The target is a MaoC-like domain-containing protein.

Target sequence: MSVNSADLAVGTEIGSRTLEISRADLVKYAGASGDFNPIHWNDRFAREVELPGVIAHGMFTMGAAVQLVTDWIGDPGAVVSYGTRFTKPVPVADIDGAPGAVVEVTGVVGALNNDAGTARIDLTVTLDGQKVLVKAQAVVRLT

Starting minibinder: RRYTLRRSIERTDDAVYLIADVYNEDGELVAQAIKRISLNTPDIDVRINITPAGGDLLSILLLAV

Co-folded model of the target and the binder:
């Protein structure tokens, strides 16, 4: 689906998706990113530092969530700015036959800048109805 | 696609800023990632800005850990 800038307004919904995050995803991300902090792979260590067990990397979660935006605009190169605050951990369970964590992502147009030709997309990213990213906002170049 | 990073740290009374400047193979700045780690709260803020020379956001997210 291509995006027509003439059809955009503040409040326009760009879509939603469900992210299923697995322990295997975190292993792959650790290898790709070089972030081998044991809170992302060692349940005992995570609990010793008062986490509920292994948690997803914040950067993994924000990267997975912004794919809603890059798929919507059709070009990952269109994103000129992206930021968020990490507020709550995303525990990723290791239970056979179940997803490790189920995260919901919804996106809306939060602002338009006609002079710059950009839109700010505000993402709502939740686990069990609780935000895990706050002020998750991507600015995209409209063509 | 290969990127190189320059990392720096800036400190204030209330936060540590971890800064990664990302360069393409031609030596052009393509992105800057900034992590703000609060000294007073458990908050971590991340912002990634991508220049006109910029690359793929997802690749930059992997590098700016």
């Amino acid at each position: 689906m291509s995006v027509n800038s003439a059809d955009l307004a503040v409040g326009t919904e760009i879509g939603s998706r469900t992210l299923e995050i697995s322990r295997a995803d975190l292993v792959k991300y650790a290898g790709a990113s070089g972030d081998f902090n044991p809170i992302h792979w060692n349940d005992r260590f995570a609990r010793e530092v008062e986490l509920p067990g292994v948690i997803a990397h914040g950067m993994f979660t924000m990267g997975a969530a912004v794919q809603l935006v890059t798929d919507w605009i059709g070009d990952p190169g269109a994103v000129v700015s992206y930021g968020t605050r990490f507020t709550k951990p995303v525990p990723v369970a290791d239970i056979d036959g179940a997803p490790g964590a189920v995260v919901e992502v919804t996106g809306v147009v939060g602002a338009l800048n006609n002079d710059a030709g950009t839109a700010r997309i505000d993402l709502t990213v939740t686990l069990d109805g609780q935000k895990v990213l706050v002020k998750a906002q991507a600015v995209v170049r409209l063509t | 696609r290969r990127y190189t990073l320059r990392r720096s740290i800036e400190r204030t009374d209330d936060a540590v800023y971890l800064i990664a400047d990302v360069y393409n193979e031609d030596g052009e700045l393509v992105a800057q990632a900034i992590k703000r780690i609060s000294l007073n709260t458990p908050d971590i803020d991340v912002r990634i800005n991508i220049t006109p020379a910029g690359g793929d956001l997802l690749s930059i997210l992997l590098l700016a850990v």

All structures and mutation effects described here are computational predictions, not measurements.

The first candidate, L61R, scores far below the starting design, which remains the current lead. Binder L61 sits in the helix and rests against target M62, whereas the arginine variant cannot be placed on the target with confidence. Burying a charge at a nonpolar contact is a plausible cause, though there is no reliable structure to check.

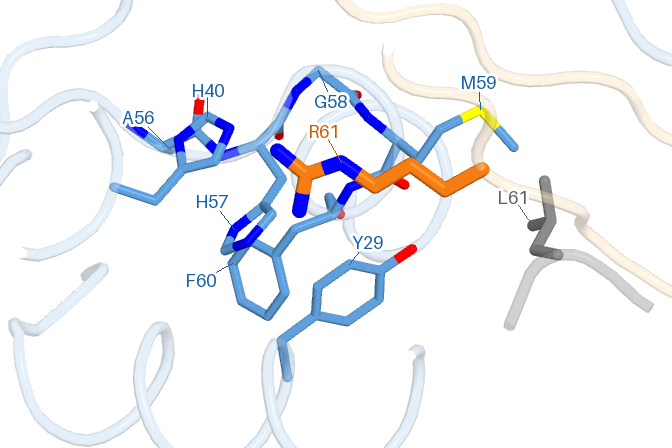
L61R overlaid on the earlier design's pose near target Y29, H57 and M59, with the old side chain gray, the new one orange and target residues blue. Here and below, any dashes link polar atoms that lie close in one sampled model; only those that persist from model to model count as bonds in the text.

L61Y is predicted to be severely damaging. The tyrosine gives up target M62 and only grazes M59. Although binder I48 and L58 pick up contacts, binder L57 loses its hold on target V66, V79 and Y82. In this pose, the site appears to suit leucine better than a large, partly polar ring.

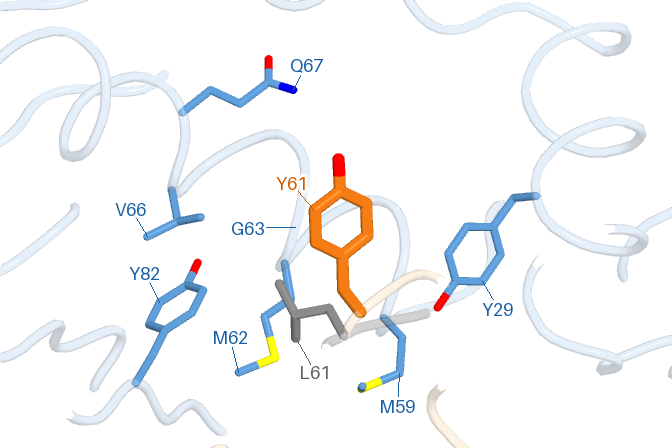
L61Y with target M59, M62, V66 and Y82.

I44P, in the binder's fourth strand, scores below the current lead. Isoleucine both hydrogen-bonds through its backbone to target F86 and packs against that residue. Proline keeps the bond but loses the packing, and neighboring binder D43 gains contact with target T87 while losing its salt bridge to R85. Backbone pairing alone seems insufficient here.

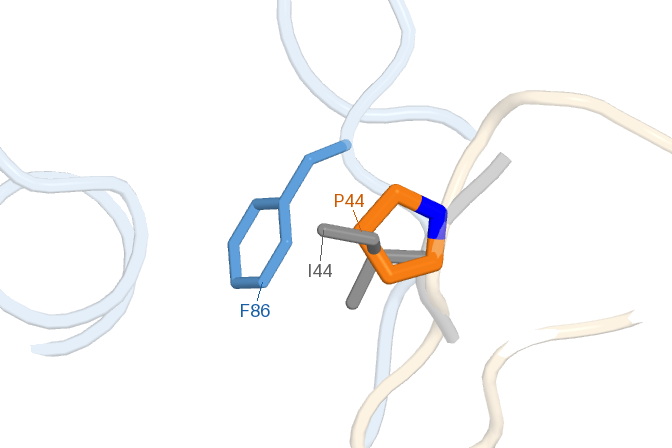
I44P beside target F86.

D43W+R47F+I48T+D56Y is predicted to be tolerated, with no clear gain, and is not carried forward. Binder W43 lies against target R85 and T87 without the salt bridge, while F47 stays as peripheral as the arginine was. Binder T48 adds a hydrogen bond to the backbone of target Y82, and binder Y56 settles against target P76 and G77. The pose shifts, and gains and losses may cancel.

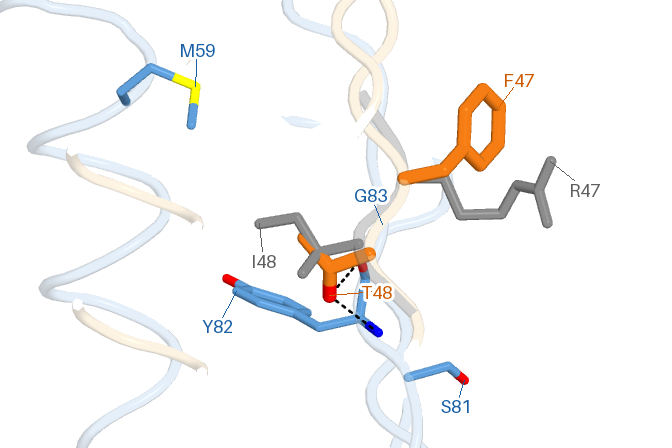
I48T and R47F with target M59, S81, Y82 and G83.

With R47Y+I50R+L58F+V65K, the design falls below the current lead. Binder R50 adds hydrogen bonds to the target backbone at G77 and V79, and binder F58 spreads across the target helix from G63 to T70. However, the binder's terminal lysine loses valine's packing against target S33 and D35, and binder Y47 remains marginal. The added contacts bring no net benefit, and no single mutation can be blamed.

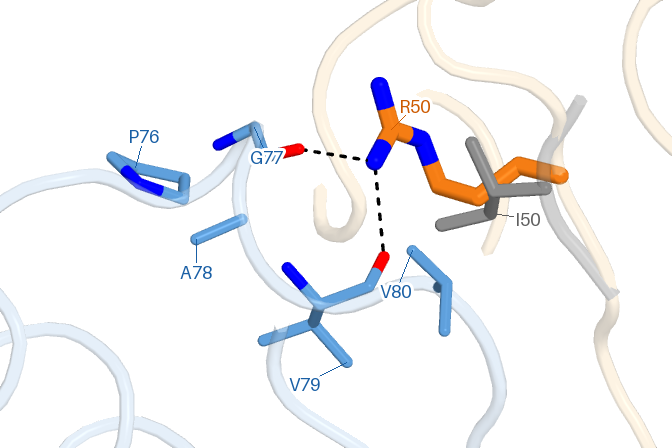
I50R beside target P76 through V80.

I48Y is predicted to do substantial damage. This fourth-strand position keeps its backbone pairing with target Y82, and the ring adds packing against target M59, M62 and Y82. Meanwhile, binder L57 comes away from target V66, V79 and Y82, suggesting that bulk on the strand competes with the binder's helix for space.

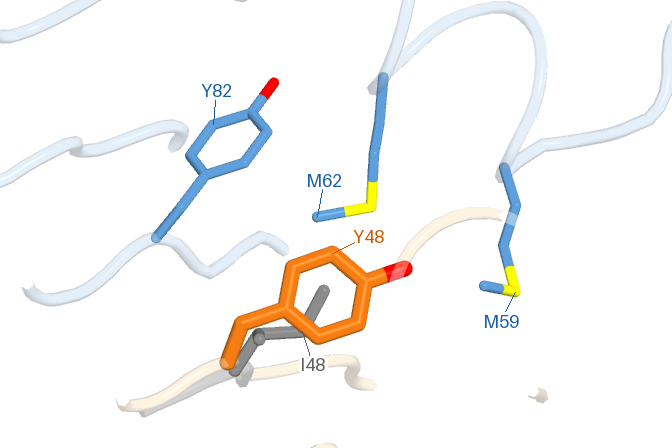
I48Y among target M59, M62 and Y82.

D43A+D45N+I50K+L61F scores below the current lead. Removing the binder's acids at 43 and 45 eliminates the salt bridges to target R85, and binder K50 brings a positive charge near target R141. Binder F61 finds no stable partner, and L57 loses its packing, as it did with L61Y. Poorer charge matching and an unsettled helix could both contribute.

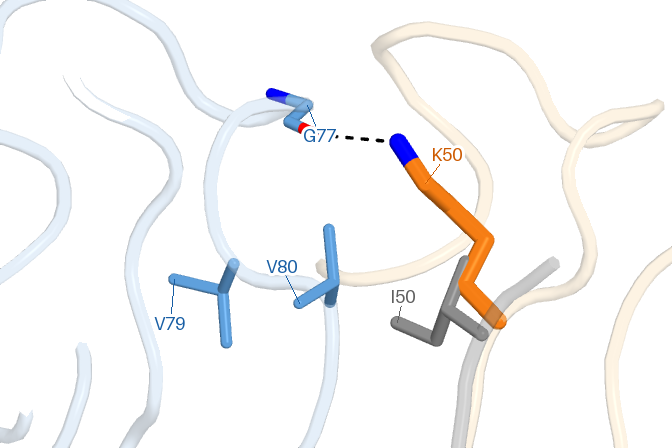
I50K with target G77, V79 and V80.

For R7E+L39S+N49V+L57A, the prediction is severe damage, and no dependable bound arrangement emerges. In the current lead, binder R7 and L39 make no lasting target contact, N49 hydrogen-bonds to target S81, and binder L57 covers target V66, V79 and Y82. Shortening that leucine is a reasonable suspect, but its effect is not isolated.

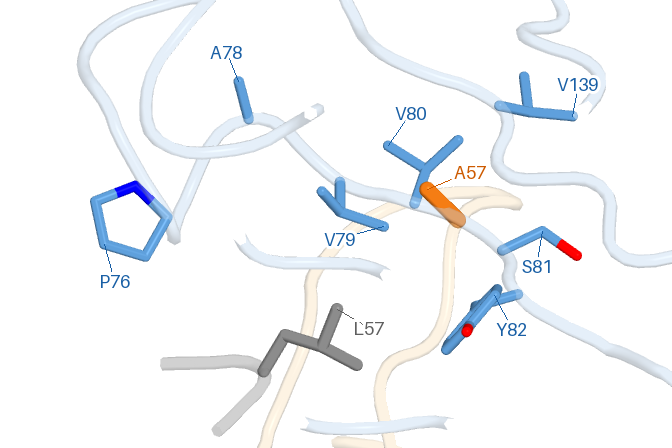
L57A overlaid on the earlier design's pose near target P76, V79 and Y82.

D56E scores far above the starting design and becomes the current lead. In the binder's helix, aspartate scarcely reaches target P76, while glutamate, one methylene longer, packs against P76 and G77 despite approaching the like charge of target D75. The pose shifts, bringing binder L58 onto target V66, V79 and Y82. In exchange, binder N49, I50 and L57 lose their respective contacts with target S81, V80 and V66. The benefit may come from reseating the helix as much as from the glutamate's own packing, although similar contacts brought no net gain in the candidate containing D56Y.

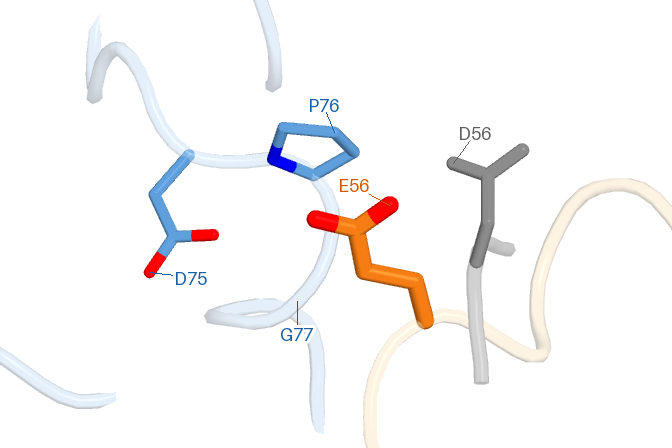
D56E beside target D75, P76 and G77.

Added to the D56E design, D43L+I44V+R47S+L62F is predicted to be damaging. Binder L62 in the current lead already lies against target M59, M62, G63 and Y82. Phenylalanine extends this to target V66, but binder L58 loses that same residue, and binder E56 leaves target P76 and G77. Binder L43 also forfeits the salt bridge to target R85, while V44 and S47 on the binder change little. Crowding in the helix or the missing charge could be responsible.

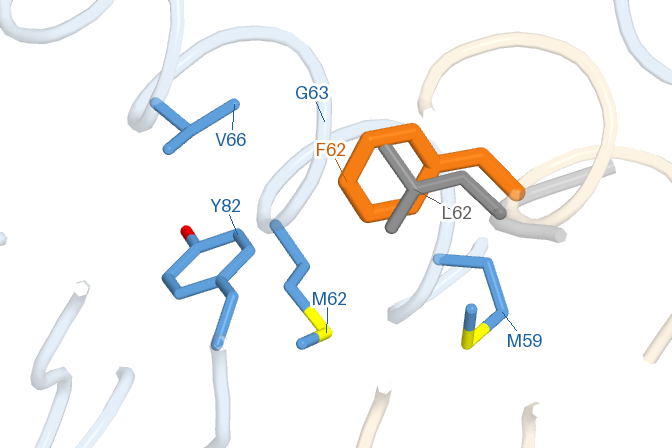
L62F with target M59, M62, G63, V66 and Y82.

D43E+I44F+V46M+R47Y lands far below the current lead. The mutated positions keep their target partners: R85 for binder E43, F86 for binder F44, and M59, M62, T84 and F86 for binder M46. Position 47 remains marginal. These contacts do not explain the drop, though packing lost at binder E56 and L62 suggests that a bulkier strand may disturb the helix.

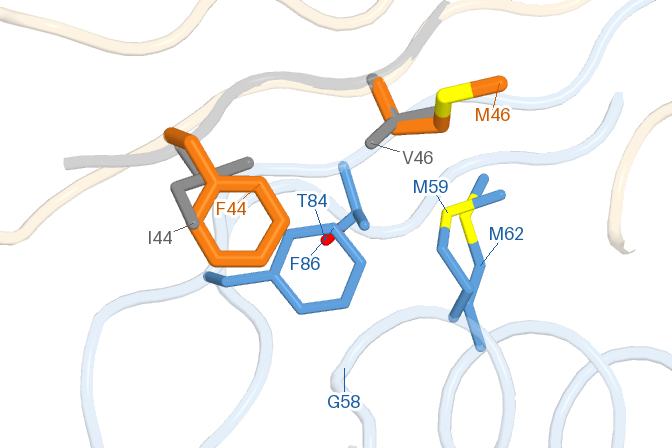
V46M and I44F with target M59, M62, T84 and F86.

S38D is predicted to be neutral and is not retained. Neither serine nor aspartate at this position in the binder's third strand makes a persistent target contact, which fits the lack of effect.

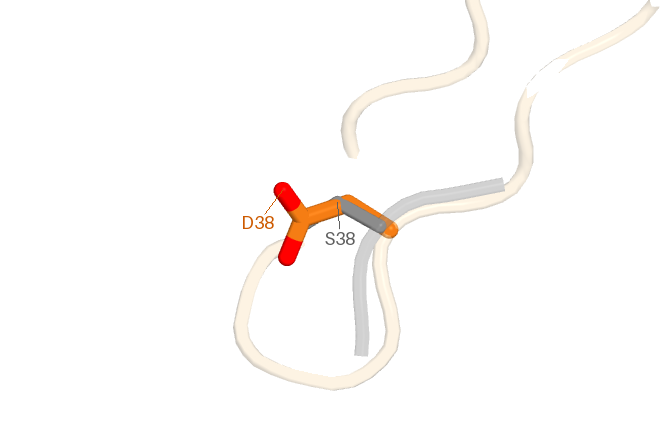
S38D, with no target residue close enough to be drawn.

V65L scores about level with the current lead, which stays in place. The binder's terminal valine rests on target M59, whereas leucine only brushes it, and binder L62 loses its M59 contact too. These particular contacts appear to contribute little.

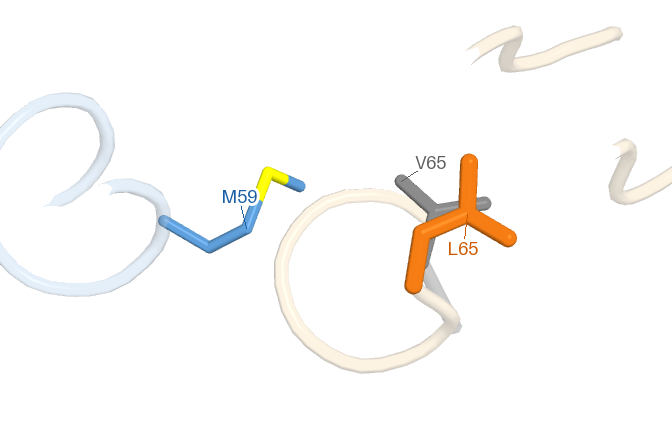
V65L beside target M59.

I48W is predicted to be strongly damaging. Tryptophan preserves the backbone pairing with target Y82 and adds packing against target M59 and Y82, but binder E56 lifts away from target P76 and G77. Both aromatics tried here gain local contacts while the helix loses others, and the smaller threonine was tolerated in combination. The likely lesson is that position 48 has limited room.

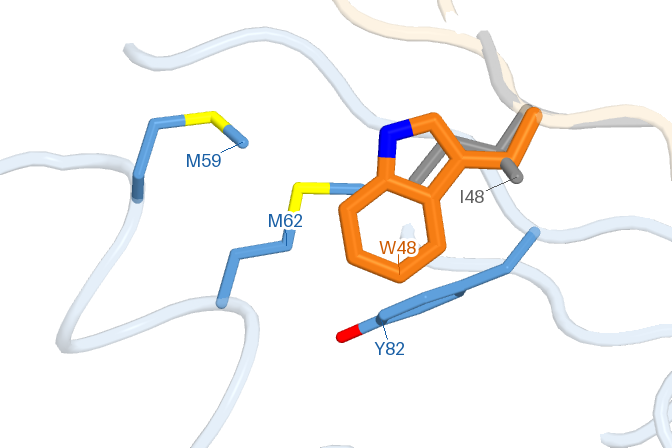
I48W among target M59, M62 and Y82.

N40H+R47Q+P52E+A53K is predicted to be advantageous, and these mutations join D56E in the current lead. Binder A53, in a loop, had no stable partner, but lysine forms a salt bridge with target D75 and lies against G77. Binder E56 gives up its packing and its proximity to that acid, and binder I50 regains target V80. Binder H40 and E52 make no lasting contact, and Q47 only skims the target strand. Better charge matching at target D75 is an attractive explanation, though A53K is not tested alone.

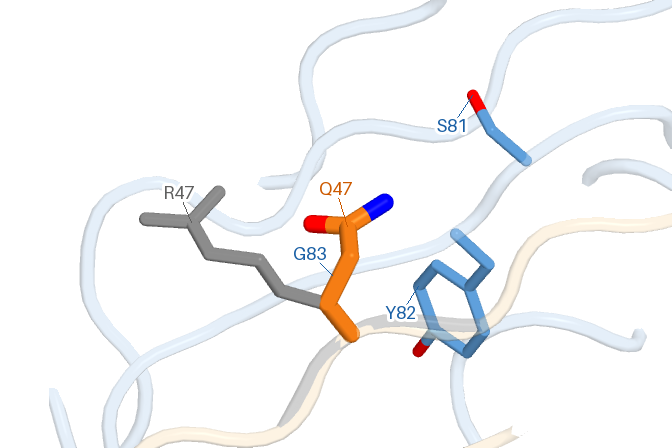
R47Q with target S81, Y82 and G83.

L63S is predicted to be tolerated, leaving the current lead unchanged. This leucine in the binder's helix contacts target Y29, A32 and S33, which serine hardly reaches. That patch therefore seems to add little to predicted binding at this position.

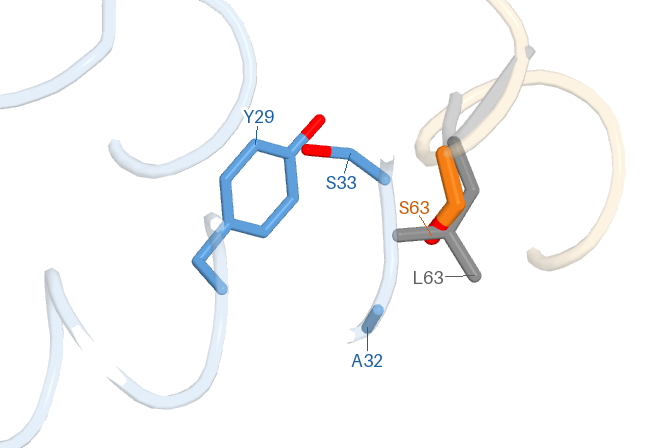
L63S near target Y29, A32 and S33.

K35T+Q47H+N49L+L58Y scores far below the current lead. Binder positions 35, 47 and 49 have at most glancing contacts before and after. Binder Y58 extends beyond leucine's target partner V79 to V66, T70 and P76, while binder L62 loses target Y82 and binder V65 loses target M59. As in the candidate containing L58F, a ring may disrupt the helix's fit, but both results involve other mutations.

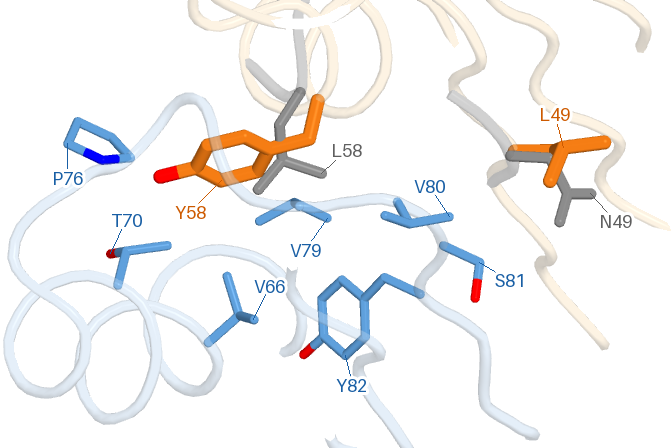
L58Y and N49L with target V66, T70, P76 and V79 through Y82.

The best design overall carries N40H+R47Q+P52E+A53K+D56E and scores far above the start, with a confidently predicted interface.

Final sequence: RRYTLRRSIERTDDAVYLIADVYNEDGELVAQAIKRISLHTPDIDVQINITEKGGELLSILLLAV

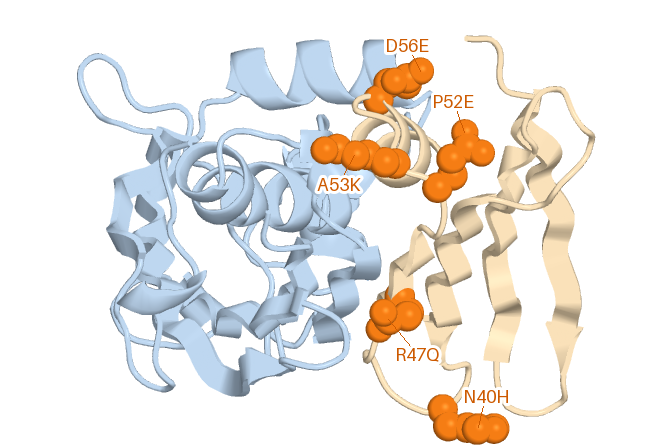
The final complex, with the target pale blue, the binder pale orange and side chains that differ from the start shown as orange spheres.

The predictions favor a binder strand whose positions 44, 46, 48 and 50 pair with the backbone of target F86, T84, Y82 and V80, respectively. Isoleucine and valine suit these positions, being nonpolar and well adapted to strands. Around them, the favored pattern has acids at binder 43 and 45 facing target R85, and lysine at binder 53 facing target D75, although those charges were only changed in combinations. Glutamate at binder 56 is the only mutation shown to help alone. In the resulting pose, leucines at binder 58 and 62 cover the target's nonpolar surface around V79, M62 and Y82, while binder positions 38, 63 and 65 accept the substitutions tried.

The predictions argue against proline at binder 44, large aromatics at 48 and, in the starting pose, arginine or tyrosine at 61. With less certainty, they also disfavor rings at 58 and 62 and extra bulk at 44 and 46. Overall, they favor moderately sized side chains that let the strand and helix sit on the target together.